Shaping a nanobody against a BrnT family toxin

How does a binder cover a greasy surface while living with the charges around it? That is the problem at this site on a BrnT family toxin from Devosia sp., where aromatic and aliphatic side chains lie close to arginines and glutamates. All structures and outcomes here are computed rather than measured, so every effect on binding is a prediction.

The target sequence: MEWDDEKRQRNLQRHGWDFVAIKRFEWRSAVLRPSYSSEHGHRRFPAIGVLDADLVAAVFSGLGAEALSLTSLRRASRAERREYAEAQEGS

The starting nanobody: QVQLVESGGGLVQAGGSLRLSCAASGFSIEDSFMHWYRQAPGKEREWVAAIYGGGGGTHYADSVKGRFTISRDNAKNTVYLQMNSLKPEDTAVYYCNVLYYSEERGLRDYWGQGTQVTVSS

Computed backbone of the complex, before any changes:
Amino acid sequence: MEWDDEKRQRNLQRHGWDFVAIKRFEWRSAVLRPSYSSEHGHRRFPAIGVLDADLVAAVFSGLGAEALSLTSLRRASRAERREYAEAQEGS
Amino acid sequence: QVQLVESGGGLVQAGGSLRLSCAASGFSIEDSFMHWYRQAPGKEREWVAAIYGGGGGTHYADSVKGRFTISRDNAKNTVYLQMNSLKPEDTAVYYCNVLYYSEERGLRDYWGQGTQVTVSS
């Protein structure tokens, strides 16, 4: 998993989540918003999923063909929790 | 290694139907974020549909909602796109895509070579 260490430290300070925790993220049930749009090679993939029995919002970003890196990790908002629940009902 | 191979494209008249296939190898589609994209001549590649593992469900762009259905067969490791009520505007190269996580390489997307769909009126 790739990330900028300065962003890792800032995310820990702001949100209380260390990026290393992403290794325990439950990808199988995660929701990735398909309305993400790429402009000028920027790619942004927000994901909502379970991490250590919490719902979290994770953002992965990259330029062009570069590997995606984790840029944000925080507890899911109330709206994001509803979005996650609705996606599970429509399976 | 991760590979995606699309098939099932072709020429079809407006109002017709076509079924695309995306055969995957090197990973399990059950645990992955699978998508269909398309790209018409002179336009940017656009997202069409998604099917996610577990309870993540299926998702569609507004322009295809009600006409296209994404599905999967885990035993064949294959994703499908059933396209009904086709319009000339659906003419494009259709690409299969996966967002795949591994500890060694992180989260990466992989693309198939694409399959041409041409809808004539």
């Amino acid at each position: 998993m790739e990330w900028d260490d300065e962003k890792r430290q800032r995310n820990l300070q702001r949100h209380g989540w260390d990026f290393v925790a992403i290794k325990r993220f439950e990808w199988r049930s995660a929701v990735l918003r398909p309305s993400y749009s790429s402009e000028h090679g920027h790619r942004r993939f927000p994901a909502i999923g379970v991490l250590d029995a919490d719902l979290v919002a994770a953002v992965f970003s990259g330029l062009g063909a570069e590997a995606l890196s984790l840029t944000s990790l925080r507890r899911a908002s109330r709206a994001e929790r509803r979005e996650y629940a609705e996606a599970q009902e429509g399976s | 290694q991760v590979q995606l191979v699309e098939s099932g494209g072709g020429l079809v008249q407006a109002g017709g139907s076509l079924r695309l296939s995306c055969a995957a190898s090197g990973f399990s589609i059950e645990d992955s974020f699978m998508h269909w994209y398309r790209q018409a001549p002179g336009k940017e590649r656009e997202w069409v549909a998604a099917i996610y593992g577990g309870g993540g469900g299926t998702h569609y762009a507004d322009s295809v909602k009600g006409r296209f259905t994404i599905s999967r067969d885990n035993a064949k490791n294959t994703v499908y796109l059933q396209m009904n009520s086709l319009k000339p505007e659906d003419t494009a190269v259709y690409y299969c895509n996966v967002l795949y996580y591994s500890e060694e390489r992180g989260l990466r997307d992989y693309w198939g070579q694409g399959t041409q769909v041409t809808v004539s009126s």

At the start, the binder's CDR3 loop lays L99, Y101 and L107 across a target patch that includes W27, L32, F45, F60 and L68. Binder F33 in CDR1 adds to this packing, while binder D31 and D109 form salt bridges with target R28 and R43, respectively. Every swap is in the binder, and each mutant is made from and compared with the best design so far, called the working design.

Is the Y52V and E103V mutant predicted to be the better binder? No, it is comparable, and the working design stands. In CDR2, Y52 packs against target L32 and hydrogen bonds to its backbone, whereas valine only grazes target A30, V31 and L32. Position 103 in CDR3 has no lasting contact either way. The binder shifts, with its H35 replacing its H59 against target P34, which may offset the loss.

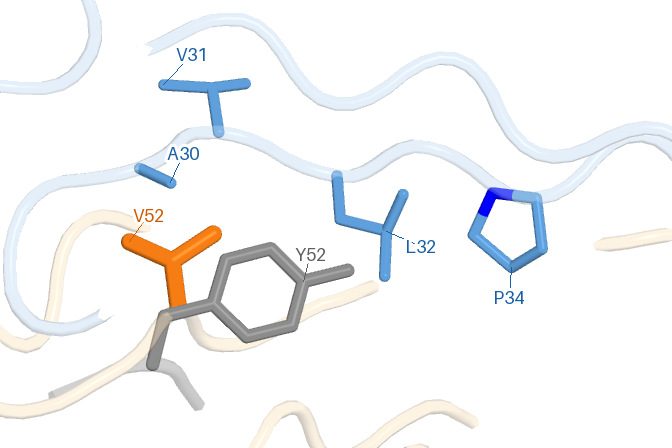
Y52V is shown by target A30, V31, L32 and P34, with the old side chain gray, the new one orange and the target residues blue. These views use one predicted model apiece and draw its polar contacts as dashes; the text counts only contacts that most of the models share.

Suppose G55K and Y101I are introduced: is binding predicted to drop? No, it is predicted to stay level, and neither swap is kept. Isoleucine at 101 still meets target W27 but gives up target M1. Lysine at 55 in CDR2 merely brushes target R28 and Q88. The tyrosine ring at 101 therefore seems dispensable.

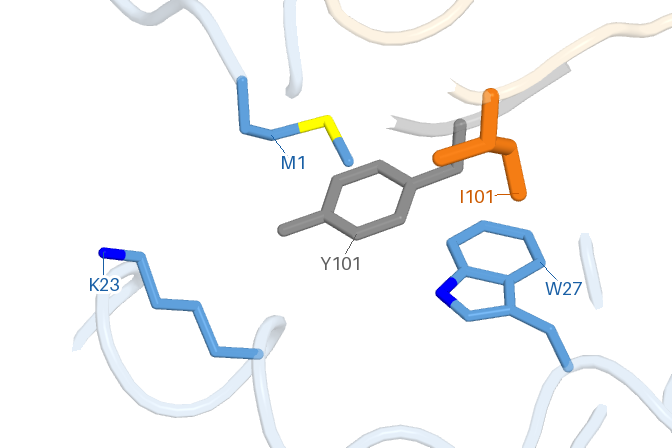
Y101I is shown with target M1, K23 and W27.

Do G53Y, G57V, L99I and Y101H together improve or worsen binding? They improve predicted binding, and all four enter the working design. In CDR2, Y53 rests on target W27 and R28 where glycine made no steady contact, and V57 skims the target's C-terminal end. I99 keeps target L32 and F45 while trading L68 for P34, and H101 keeps target W27 but leaves M1. The binder also shifts, so that its D109 backbone and Y110 hydrogen bond to target E66. The added ring is a plausible contributor, but no swap is tested alone.

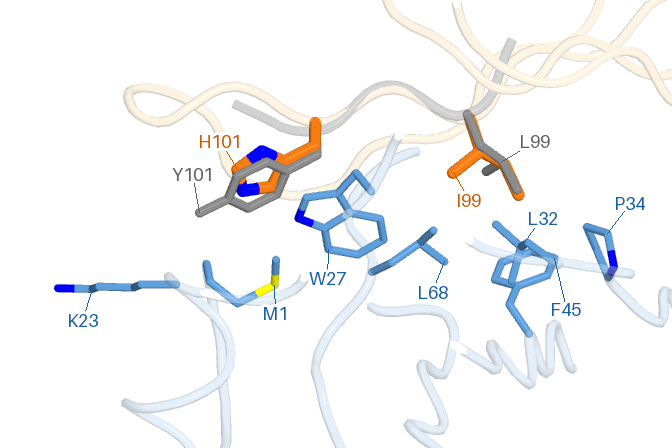
L99I and Y101H are shown among target M1, W27, L32, P34, F45 and L68.

Do L107G and Y110W make this binder stickier? No, it is predicted to be far less sticky, and both are dropped. L107 nestles against target M1, W27, F60 and L68 and shares a backbone hydrogen bond with L68, while Y110 hydrogen bonds to target E66. The mutant cannot be placed reliably on the target. Glycine would remove the packing and loosen the loop, though the bulky tryptophan may also be responsible.

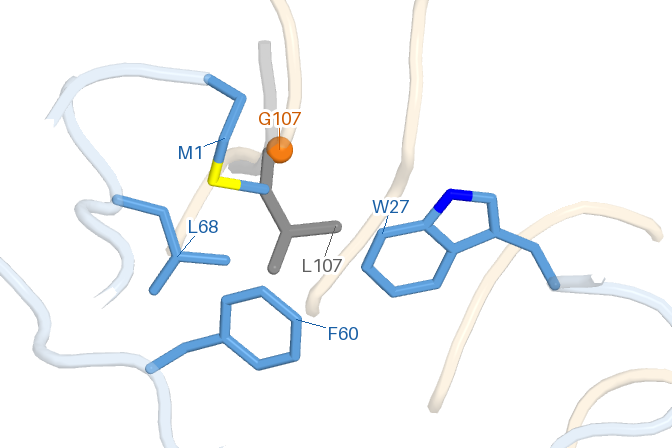
L107G is shown against target M1, W27, F60 and L68.

Does the G56R and L107I mutant gain or lose affinity? Neither is predicted, so the working design stays. Isoleucine keeps the same target partners as leucine, along with the backbone bond to L68, suggesting that another aliphatic shape fits here. In CDR2, R56 makes a backbone hydrogen bond to target S91, which glycine hardly reached, but no net benefit appears.

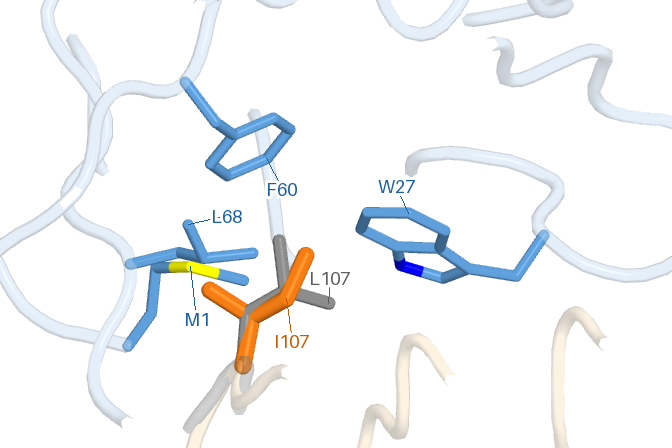
L107I is shown with target M1, W27, F60 and L68.

Is the mutant with Y53E and L107K predicted to bind better? No, it is predicted to be far worse and is set aside. It has no dependable bound arrangement. Both swaps put charges where uncharged side chains covered target W27 and its neighbors. The cost of stripping water from those charges is a likely explanation, even with target R28 near the glutamate.

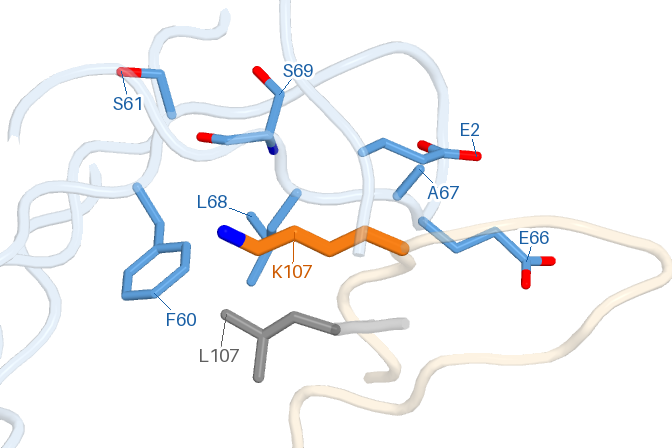
L107K, with the mutant laid onto the earlier design's pose, is shown near target E2, F60, E66 and L68.

If R108F and D109E are introduced, is binding predicted to fall? No, it is predicted to rise, and both CDR3 swaps carry forward. F108 lies against target E66 and A67, as arginine did. E109 retains the salt bridge to target R43, the packing on F45 and the backbone bond to E66, but no longer packs on R43 or L68. Binder Y110 also loses its hydrogen bond to target E66. These contacts do not explain the gain.

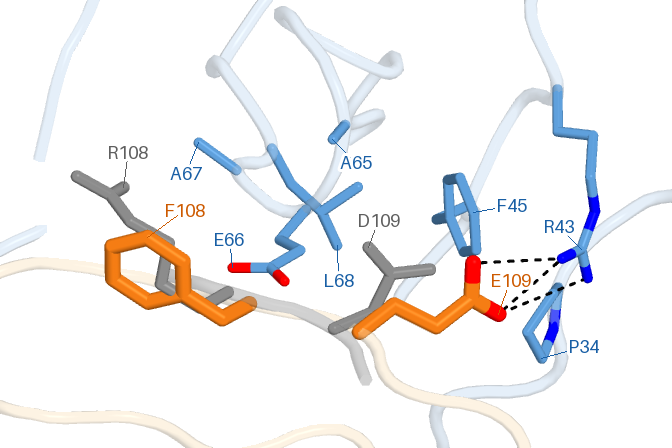
D109E and R108F are shown beside target R43, F45, E66, A67 and L68.

Do Y52R, Y53L, I99T and L107F help or harm binding? They greatly worsen predicted binding, and none is kept. The model finds no convincing way to seat this mutant. The replaced residues cover much of the site: Y52 meets target V31 and L32, Y53 meets target R28, and I99 and L107 span the hydrophobic patch. Added polarity at 52 and 99, a lost ring at 53 or crowding at 107 could each matter.

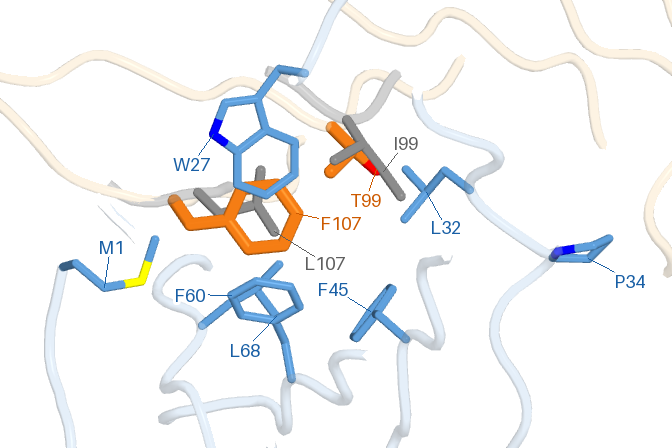
L107F and I99T are shown with target W27, L32, P34, F45, F60 and L68.

Do Y53F and L107V make the binder stickier? No, it is predicted to be about equally sticky, and the working design is unchanged. F53 keeps tyrosine's contact with target R28 and also lies on W27, so the hydroxyl appears unnecessary. V107 preserves leucine's packing partners and its backbone bond to target L68, suggesting that a smaller branched side chain suffices.

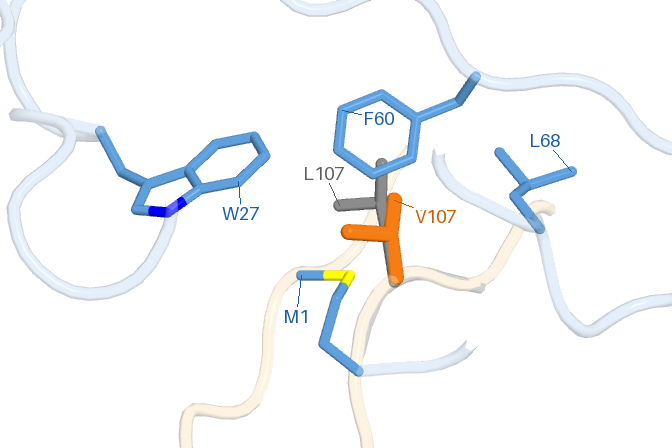
L107V is shown beside target M1, W27, F60 and L68.

Is affinity gained or lost with H59E and H101W? The prediction shows no gain or loss, and neither swap is adopted. In CDR2, position 59 exchanges packing on target A87 for a salt bridge with target R33. W101 covers target M1 and W27 but lacks histidine's hydrogen bond to W27. These may be roughly even trades.

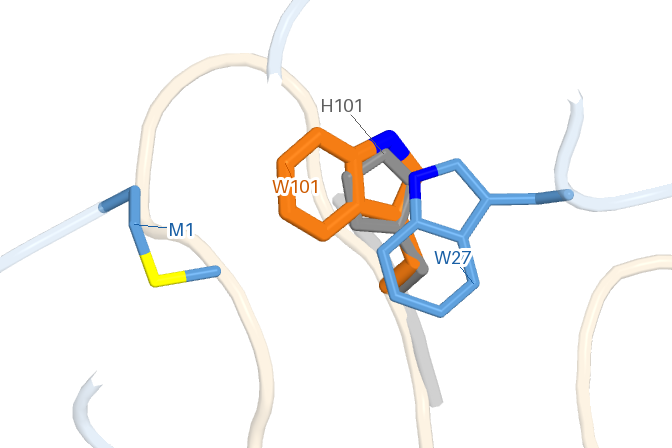
H101W is shown with target M1 and W27.

Is the G55L and F108R mutant predicted to be the better binder? Yes, and it becomes the working design. Arginine, now back at 108, keeps the packing on target E66 and A67 and adds a salt bridge to target E2. L55, like the glycine before it, has no steady target contact. Elsewhere, binder T58 and Y60 gain backbone hydrogen bonds with target S91, and binder R105 pairs with target E66. Better charge matching may help, although an indirect effect of L55 cannot be excluded.

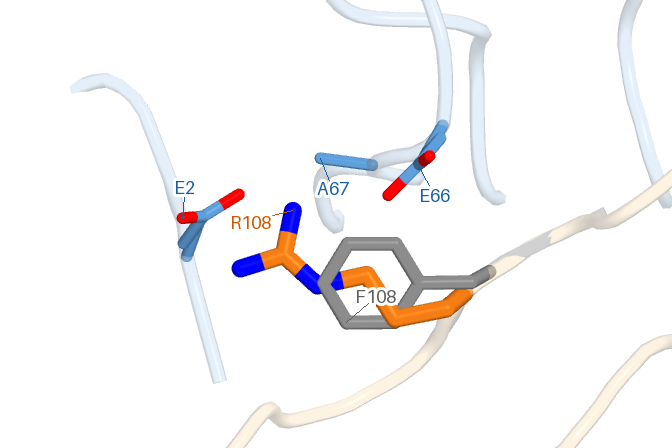
F108R is shown near target E2, E66 and A67.

Assuming F33I and V57T are made, is binding predicted to drop? Yes, it is predicted to drop, so both are discarded. F33 spans target W27, A30 and L32, whereas isoleucine reaches only V31 and L32. Position 57 remains at the fringe. As the binder shifts, its Y53 leaves target W27 for S29 and A30, and its Y52 and T58 lose their hydrogen bonds to the target. A ring at 33 may help hold the binder over W27.

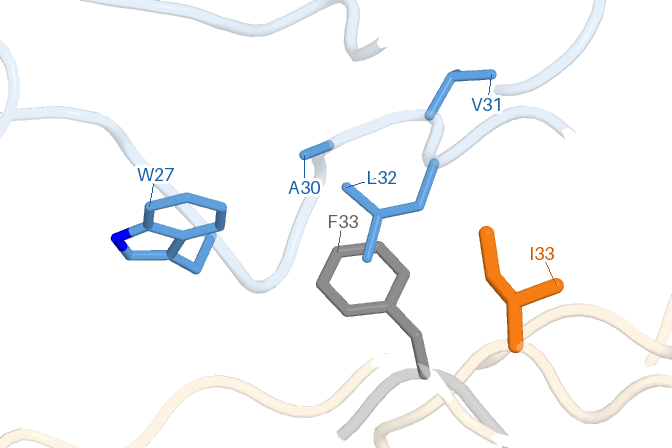
F33I is shown with target W27, A30, V31 and L32.

Do Y53L, I99P, E109Q and Y110F improve or worsen binding? They make predicted binding much worse, and the working design stands. No trustworthy pose emerges, so only the old contacts offer clues. Glutamine removes the charge facing target R43, and leucine removes the ring on target W27 and R28. Proline could distort the backbone where I99 meets target L32, F45 and L68. Y110F, beside target E66, looks milder, but the effects cannot be separated.

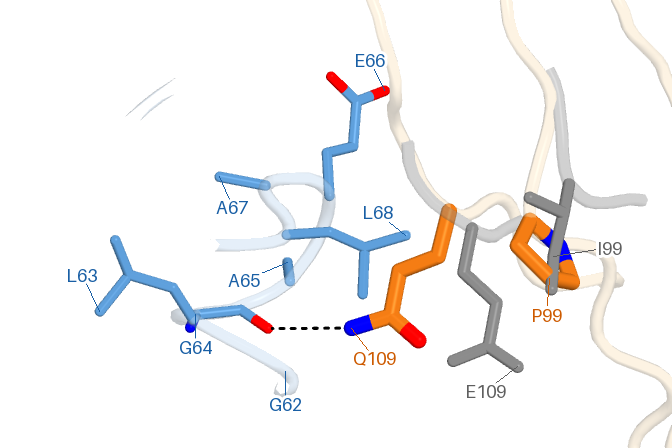
E109Q and I99P are shown with the target stretch from G62 to L68.

Is the binder stickier with F33M and Y53E? No, it is predicted to be far less sticky, and neither swap stays. Methionine retains target W27 and L32 but loses A30. E53 still lies against target W27 and R28 and hydrogen bonds to the R28 backbone, yet forms no salt bridge. Binder T58 and Y60 also lose their bonds to target S91. Removing both rings and placing an unpaired charge beside a tryptophan may account for the loss.

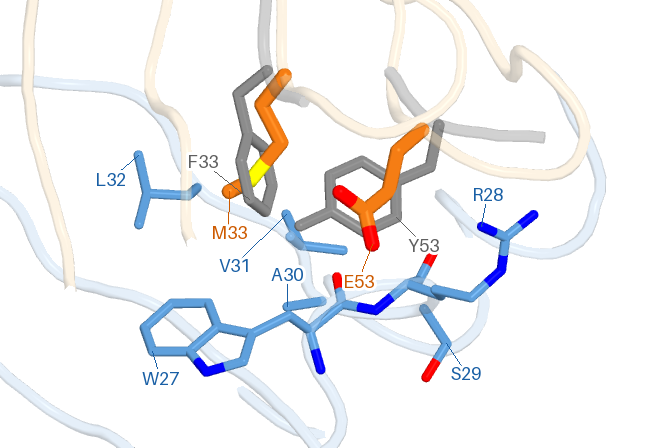
F33M and Y53E are shown along the target stretch from W27 to L32.

Does the H101F and E109Y mutant lose or gain affinity? It is predicted to lose a great deal and is not kept. F101 packs against target M1 and W27 but cannot make histidine's hydrogen bond. Y109 keeps the backbone bond to target E66 and lies along target G64 to L68, abandoning R43 and F45. The salt bridge from binder D31 to target R28 also disappears. The lost charge pairs probably outweigh the new packing.

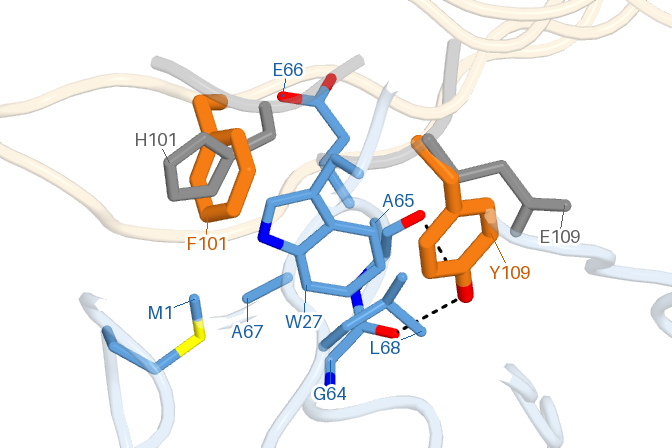
E109Y and H101F are shown with target M1, W27 and G64 to L68.

Is the F33W and Y52F mutant predicted to bind better? Yes, and both swaps join the working design. W33 keeps the packing on target W27 and L32 and adds a hydrogen bond to the A30 backbone. F52 gives up tyrosine's bond to the target L32 backbone and rests on V31, while binder R105 loses its salt bridge to target E66. Tryptophan may suit this spot because it combines a broad ring with a hydrogen bond donor, though the gain belongs to the pair.

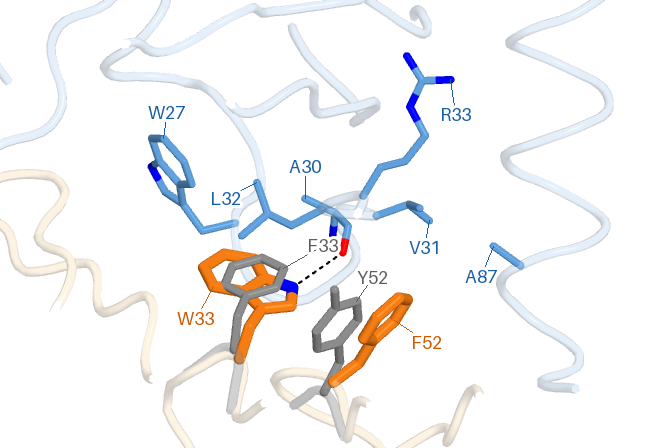
F33W and Y52F are shown beside target W27, A30, V31 and L32.

Do Y53W and Y110D strengthen or weaken binding? They weaken predicted binding, and neither is retained. W53 meets target W27 and R28, just as tyrosine does. D110 still lies against target E66, but now brings a negative charge close to another. Repulsion is the likelier cause, although the larger ring at 53 could contribute.

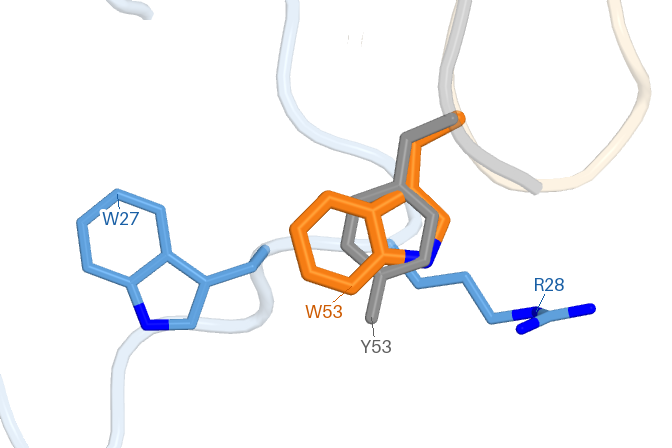
Y53W is shown with target W27 and R28.

Which design comes out best overall? It is the one carrying F33W, Y52F, G53Y, G55L, G57V, L99I, Y101H and D109E. It is predicted to bind far better than the start, with moderate confidence in its modelled interface.

Its sequence: QVQLVESGGGLVQAGGSLRLSCAASGFSIEDSWMHWYRQAPGKEREWVAAIFYGLGVTHYADSVKGRFTISRDNAKNTVYLQMNSLKPEDTAVYYCNVIYHSEERGLREYWGQGTQVTVSS

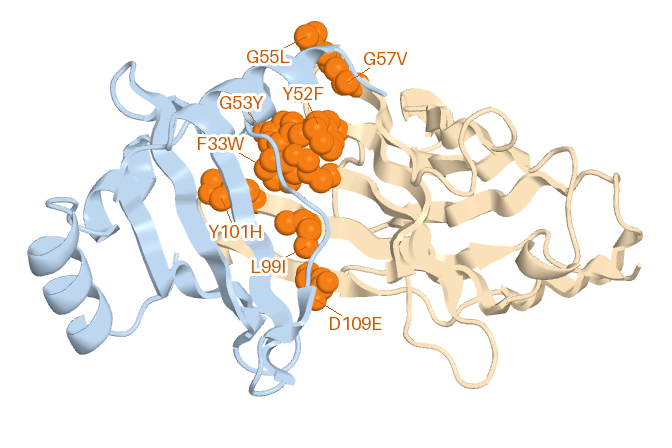
The whole final complex is shown with the target pale blue, the binder pale orange and the side chains that differ from the start as orange spheres.

What does this target want from a binder? The predictions favor a hydrophobic center built around target W27. That means aromatic rings at binder 33 and 53, with tryptophan at 33 in the best design and tyrosine or phenylalanine at 53. They also favor branched aliphatic side chains at binder 99, over target L32 and F45, and at binder 107, over target F60 and L68, where leucine, isoleucine and valine all serve. Binder 52 and 101 appear more forgiving.

Around that center, the predictions favor an acid at binder 109 facing target R43 and an arginine at binder 108 near target E2, with backbone hydrogen bonds to target E66, L68 and S91 preserved. Because the swaps come in groups, the cautions are inferences: avoid charge at binder 53 or 107, glycine or a bulky ring at 107, proline or a polar residue at 99, losing the ring at 33 or the acid at 109, and placing an acid at 110 beside target E66.